A leucine on a helix of Bacillales dihydrofolate reductase lay amid the surface covered by a 64-residue minibinder, touched by three of the binder's side chains. Methionines and a phenylalanine extended this nonpolar patch, and charged residues bordered it. All structures and binding effects described here were computed, not measured.

Target sequence: MISMISAHDLNRVIGKDGEMPWHLPDDLKYFQKVTSGHSILMGRKTFESMNGPLKNRKNIVLTRDENWHHEGAIVVKTLDEGLRILNESDEGFVIGGGEIYKMAIDRADRLYITLIHDKFEGDTYFPSYTEDEWKVSSKVKGIRDEKNPYDFEYIVYDRI

Starting binder: DKKREFYAEIAKKIIEEAKKNGKDISIDEFMDRFEAAASKTPISDKDTRIRYRILFFSYLYYFN

Each round mutated the parent, meaning the best design so far.

## Round 1: position 57

Introduced into the starting binder, F57->Y was predicted to be neutral and was not kept. Either ring, projecting from binder helix 3, rested against target M50, and the added hydroxyl found no partner.

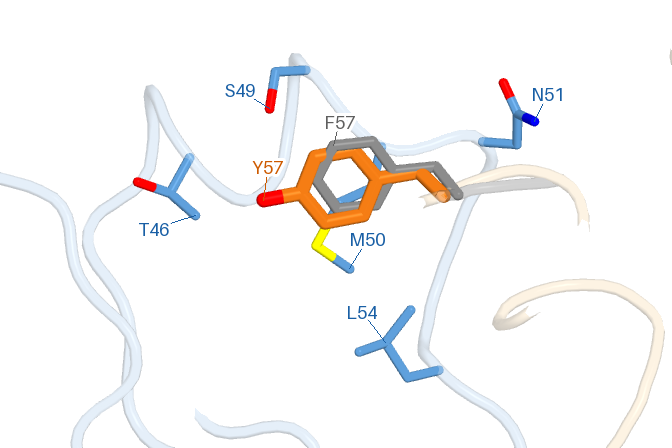
F57->Y, with the old side chain gray, the new one orange, and target residues including S49, M50 and N51 blue. Only one of the repeated predictions is pictured each time, with dashes for its possible hydrogen bonds; some don't hold up in repeat predictions, and the text doesn't count them.

## Round 2: positions 59 and 60

Swapping in Y59->L + L60->F left a weaker predicted binder, with no reliable pose. Binder L60 had nestled against target L28, F31 and Q32, while binder Y59 grazed Q32. A bulkier ring at 60 may have crowded the patch, though neither mutation was tested alone.

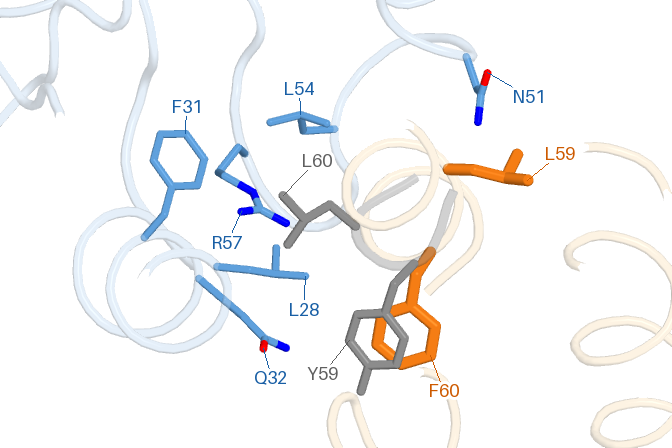
Y59->L + L60->F laid onto the parent's pose, near target L28, F31 and Q32.

## Round 3: positions 31 and 52

With M31->Q + Y52->K introduced, predicted affinity fell and the binder's placement became uncertain. Binder Y52 had covered target M20 and W22 through P25, hydrogen-bonding to the L24 backbone, and binder M31 had touched target P25. The two flexible, polar replacements probably matched this surface poorly.

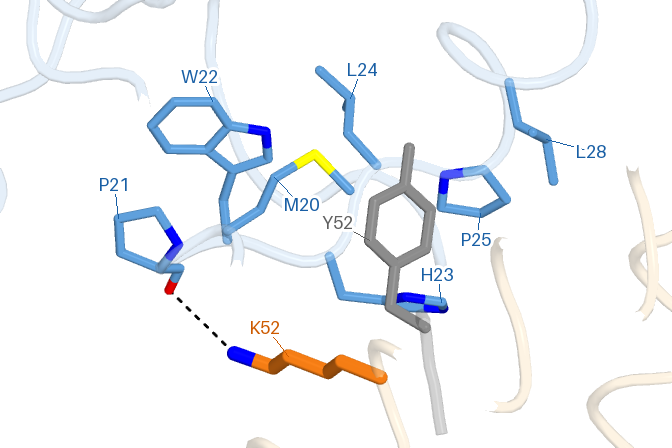
Y52->K beside target M20, W22, H23 and L24.

## Round 4: position 60

For L60->I, the computed verdict was worse, and no dependable pose emerged. Isoleucine matches leucine in size but branches nearer the backbone, so the fit against target L28, F31 and Q32 apparently depended on shape as well as hydrophobicity.

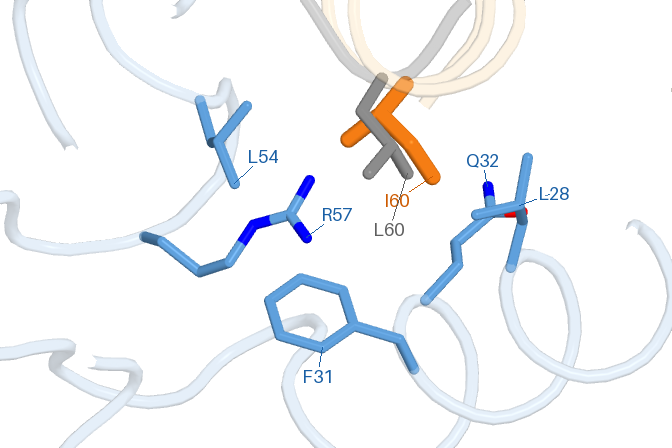
L60->I among target L28, F31, Q32 and L54.

## Round 5: positions 31 and 64

Together, M31->F + N64->D brought a large predicted improvement and became the parent. On binder helix 2, methionine had reached only target P25, whereas phenylalanine spanned H23, P25 and L28. At the binder's C terminus, asparagine had hydrogen-bonded to target S36, N56 and R57; aspartate instead formed a salt bridge with R57 and a hydrogen bond to Q32. Broader packing, charge pairing or both could explain the gain.

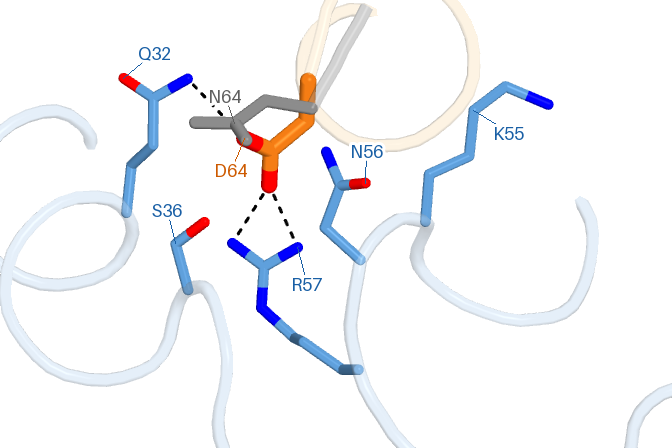
N64->D near target Q32, S36, N56 and R57.

## Round 6: positions 27 and 28

Swapping in I27->L + D28->Q made predicted binding far weaker, leaving the pose unresolved. Binder I27 had leaned on target L28 and K29, and binder D28 had paired with K29. Removing the acid should have eased repulsion from target D26, but the lost salt bridge or altered packing presumably mattered more.

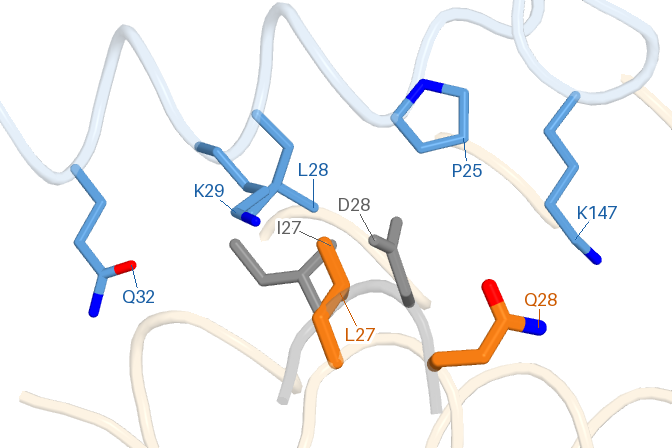
I27->L + D28->Q beside target L28 and K29.

## Round 7: positions 4 and 52

With R4->A + Y52->H, modelled affinity fell sharply. Binder helix 1 lost its salt bridge to target E19. The histidine still met target M20, W22 and H23, and hydrogen-bonded to H23, but lost tyrosine's packing and backbone hydrogen bond with target L24. Either mutation could have been responsible.

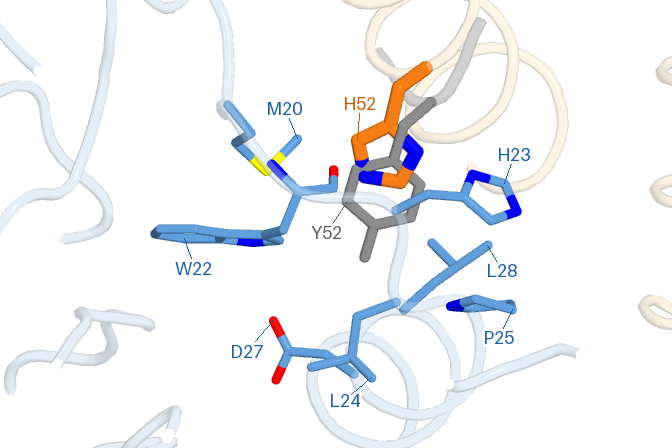
Y52->H near target M20, W22, H23 and L24.

## Round 8: position 59

The prediction for Y59->H was far worse, with no settled pose. In this parent, binder Y59 lay against target L28, and a smaller, more polar ring probably covered that leucine less well.

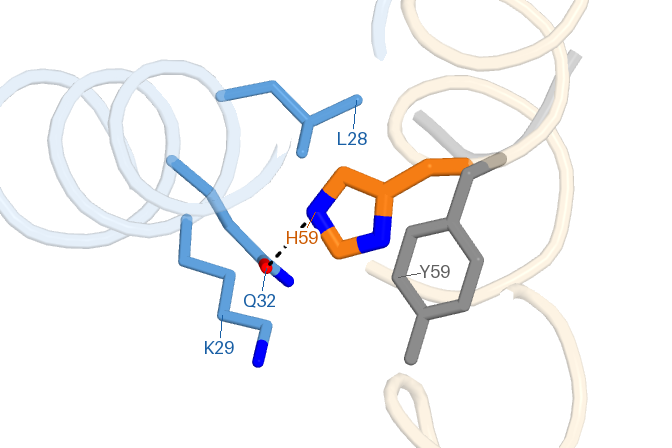
Y59->H beside target L28, K29 and Q32.

## Round 9: positions 27 and 59

The pair I27->L + Y59->F was a large setback for predicted binding. Binder L27 preserved the contacts with target L28 and K29, but binder F59 only skimmed target L28 and Q32. Looser packing at 59 was a plausible cause, although the change at 27 could not be excluded.

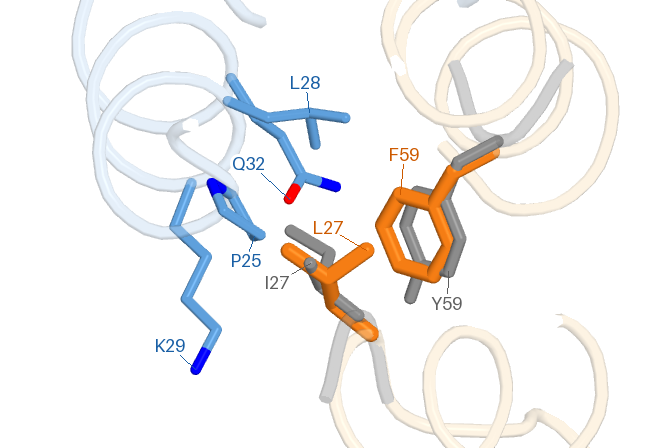
I27->L + Y59->F around target L28, K29 and Q32.

## Round 10: positions 31 and 50

Substituting F31->Y + I50->V gave a far weaker binder in the model. The tyrosine kept target P25 but exchanged H23 and L28 for K147, while valine met target E19 more fully than isoleucine had. The hydroxyl may have drawn the ring off its seat, but its effect was not isolated.

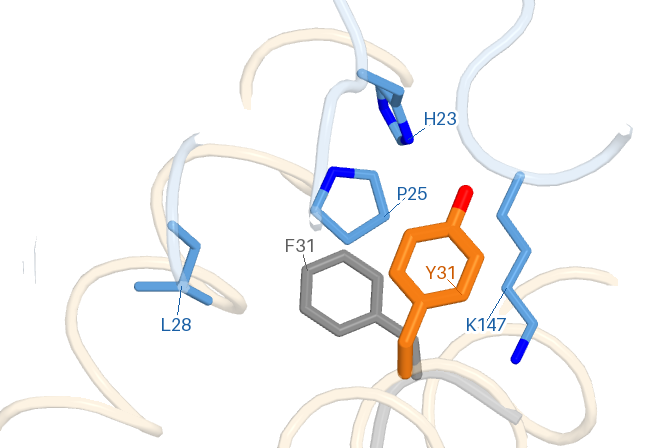
Binder F31->Y near target H23, P25, L28 and K147.

## Round 11: position 32

With D32->H introduced, predicted affinity held steady, and the parent stayed. The salt bridge to target K147 vanished without replacement, suggesting that this pair contributed little, as is common for charges exposed to water.

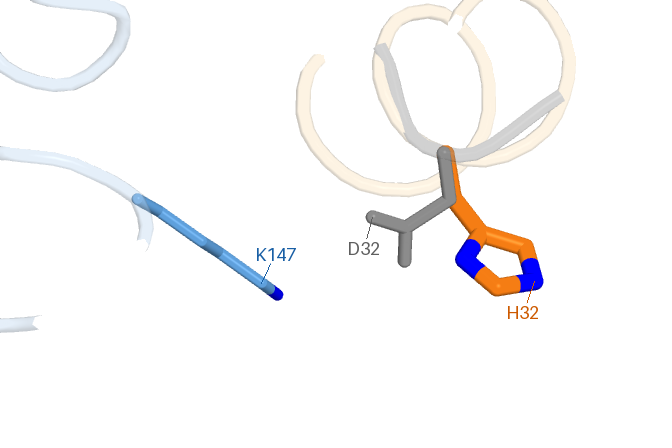
D32->H beside target K147.

## Round 12: position 48

For T48->K, the computed verdict was better, and the mutation was carried forward. Threonine had touched target H23, whereas lysine made no lasting contact, so the interface did not explain the gain. Lysine's greater preference for helices may have helped.

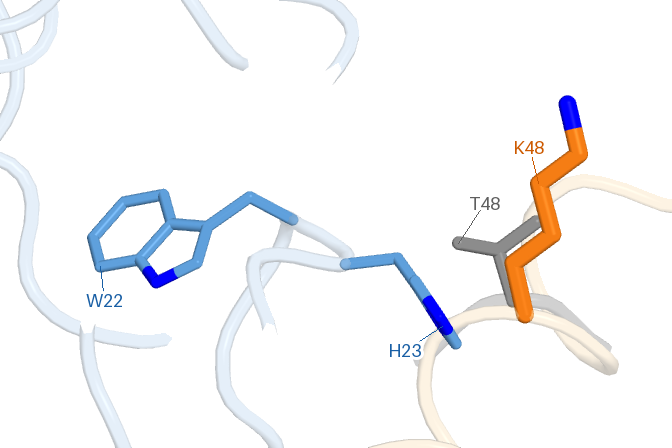
T48->K near target W22 and H23.

## Round 13: positions 29 and 53

In the new parent, E29->Q + R53->P was a severe predicted setback, without a trustworthy pose. Binder E29 had no stable target partner, but binder R53 had paired with target E19 and hydrogen-bonded to the S49 backbone. Proline could supply neither interaction and probably distorted helix 3.

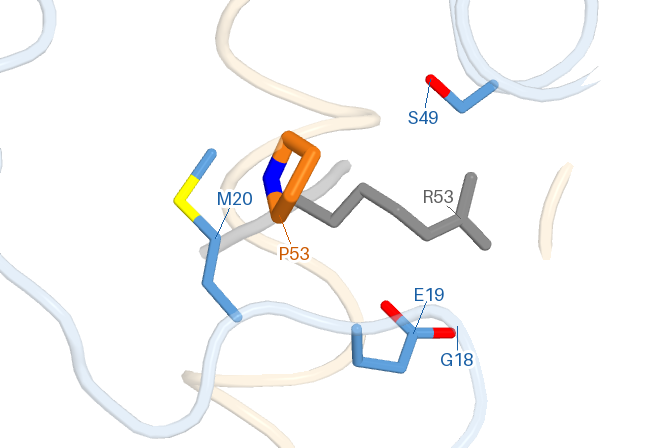
R53->P near target E19, M20 and S49.

## Round 14: position 62

Swapping in Y62->E left predicted binding much weaker. Tyrosine had only brushed target N51 and K55, and glutamate formed no salt bridge with that lysine. The cost may have been indirect: binder Y59 left target L28, and binder S58 lost its backbone hydrogen bond to target N51.

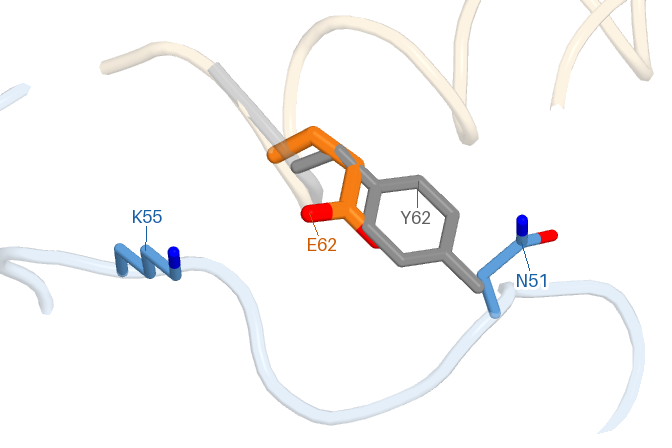
Y62->E beside target N51 and K55.

## Round 15: position 54

With I54->A, computed affinity dropped steeply. Both side chains scarcely reached target N51, yet binder F31 lost target H23, and the backbone bond from binder S58 to target N51 disappeared. Isoleucine may have supported the binder's own fold.

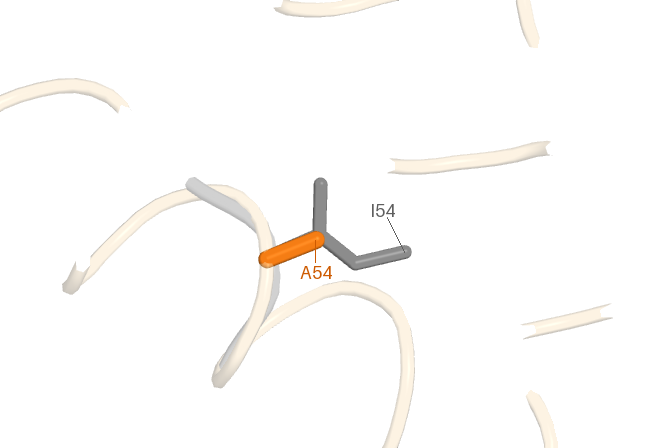
I54->A, with no target residue close enough to be drawn.

## Round 16: position 57

Tried on the current parent, F57->Y was predicted to be far worse. Packing against target M50 persisted, so the contacts offered no explanation. The same mutation had been neutral in round 1, suggesting either dependence on the surrounding sequence or variability in the prediction.

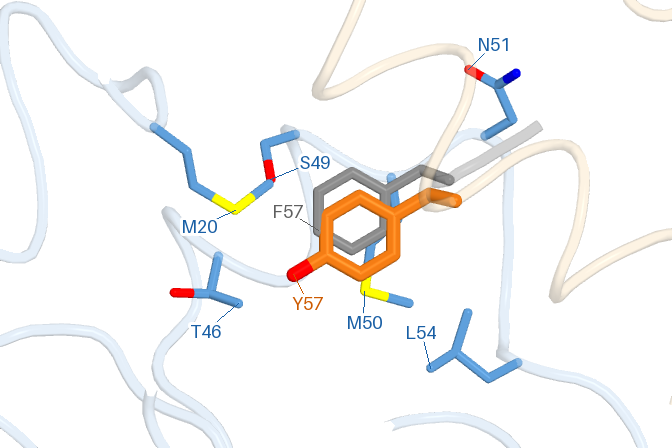
F57->Y near target M20, S49, M50 and L54.

## Round 17: position 56

F56->Q was a major setback for modelled binding and left no clear pose. The binder's phenylalanine had sat among target M20, L28 and F31, nonpolar side chains that presumably could not compensate an amide for leaving water.

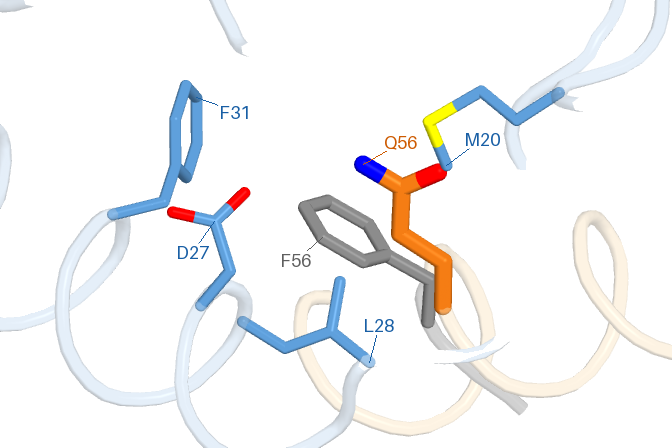
F56->Q among target M20, D27, L28 and F31.

## Round 18: position 61

Swapping in Y61->I produced a stronger predicted binder, which was kept. Tyrosine had lain across target N51, G52 and P53, while isoleucine touched only G52. Binder S58 lost its backbone bond to target N51, but binder L60 gained a backbone-to-backbone hydrogen bond with target K55, and binder D64 bonded to target S36. The smaller side chain may have let the helix end seat better.

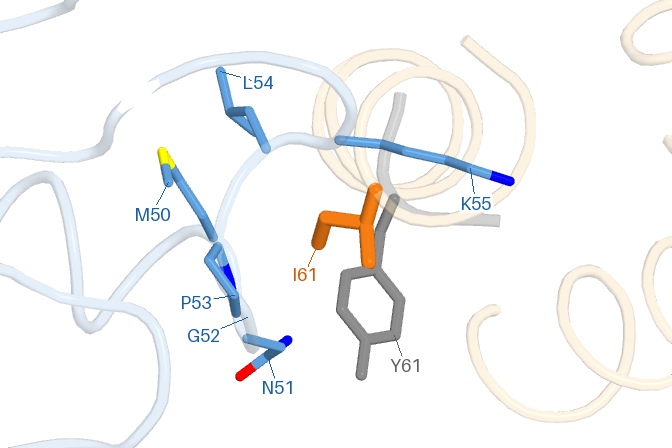
Y61->I beside target N51, G52, P53 and K55.

## What the predictions favored

The best design carried M31->F + T48->K + Y61->I + N64->D. It was predicted to bind far better than the start, with a confidently modelled interface.

Final binder: DKKREFYAEIAKKIIEEAKKNGKDISIDEFFDRFEAAASKTPISDKDKRIRYRILFFSYLIYFD

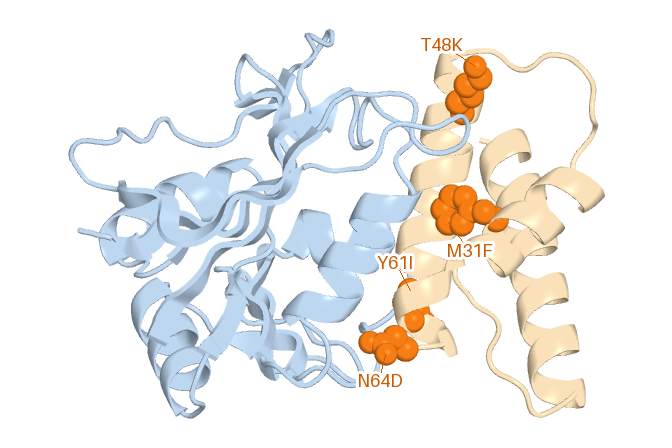
The final complex, with the target pale blue, the binder pale orange and the side chains that differ from the start as orange spheres.

The predictions favored a hydrophobic face on binder helix 3: phenylalanine at 56 against target M20, L28 and F31, leucine at 60 beside it, and tyrosine at 59. Paired mutations also pointed, less certainly, to tyrosine at 52 reaching the target L24 backbone, isoleucine at 27 against target L28, and phenylalanine at 31 across target H23, P25 and L28.

Around the rim, the favored binder set acids at 28 and 64 against target K29 and R57, and arginines at 4 and 53 near target E19, while the salt bridge from position 32 appeared dispensable. Lysine at 48 and isoleucine at 61 were preferred despite making fewer direct contacts.

The predictions argued against polar replacements in the hydrophobic face, isoleucine at 60, tyrosine at 57 and probably proline within helix 3. They also favored retaining binder I54 and Y62, whose replacements were costly even though both residues hardly touched the target.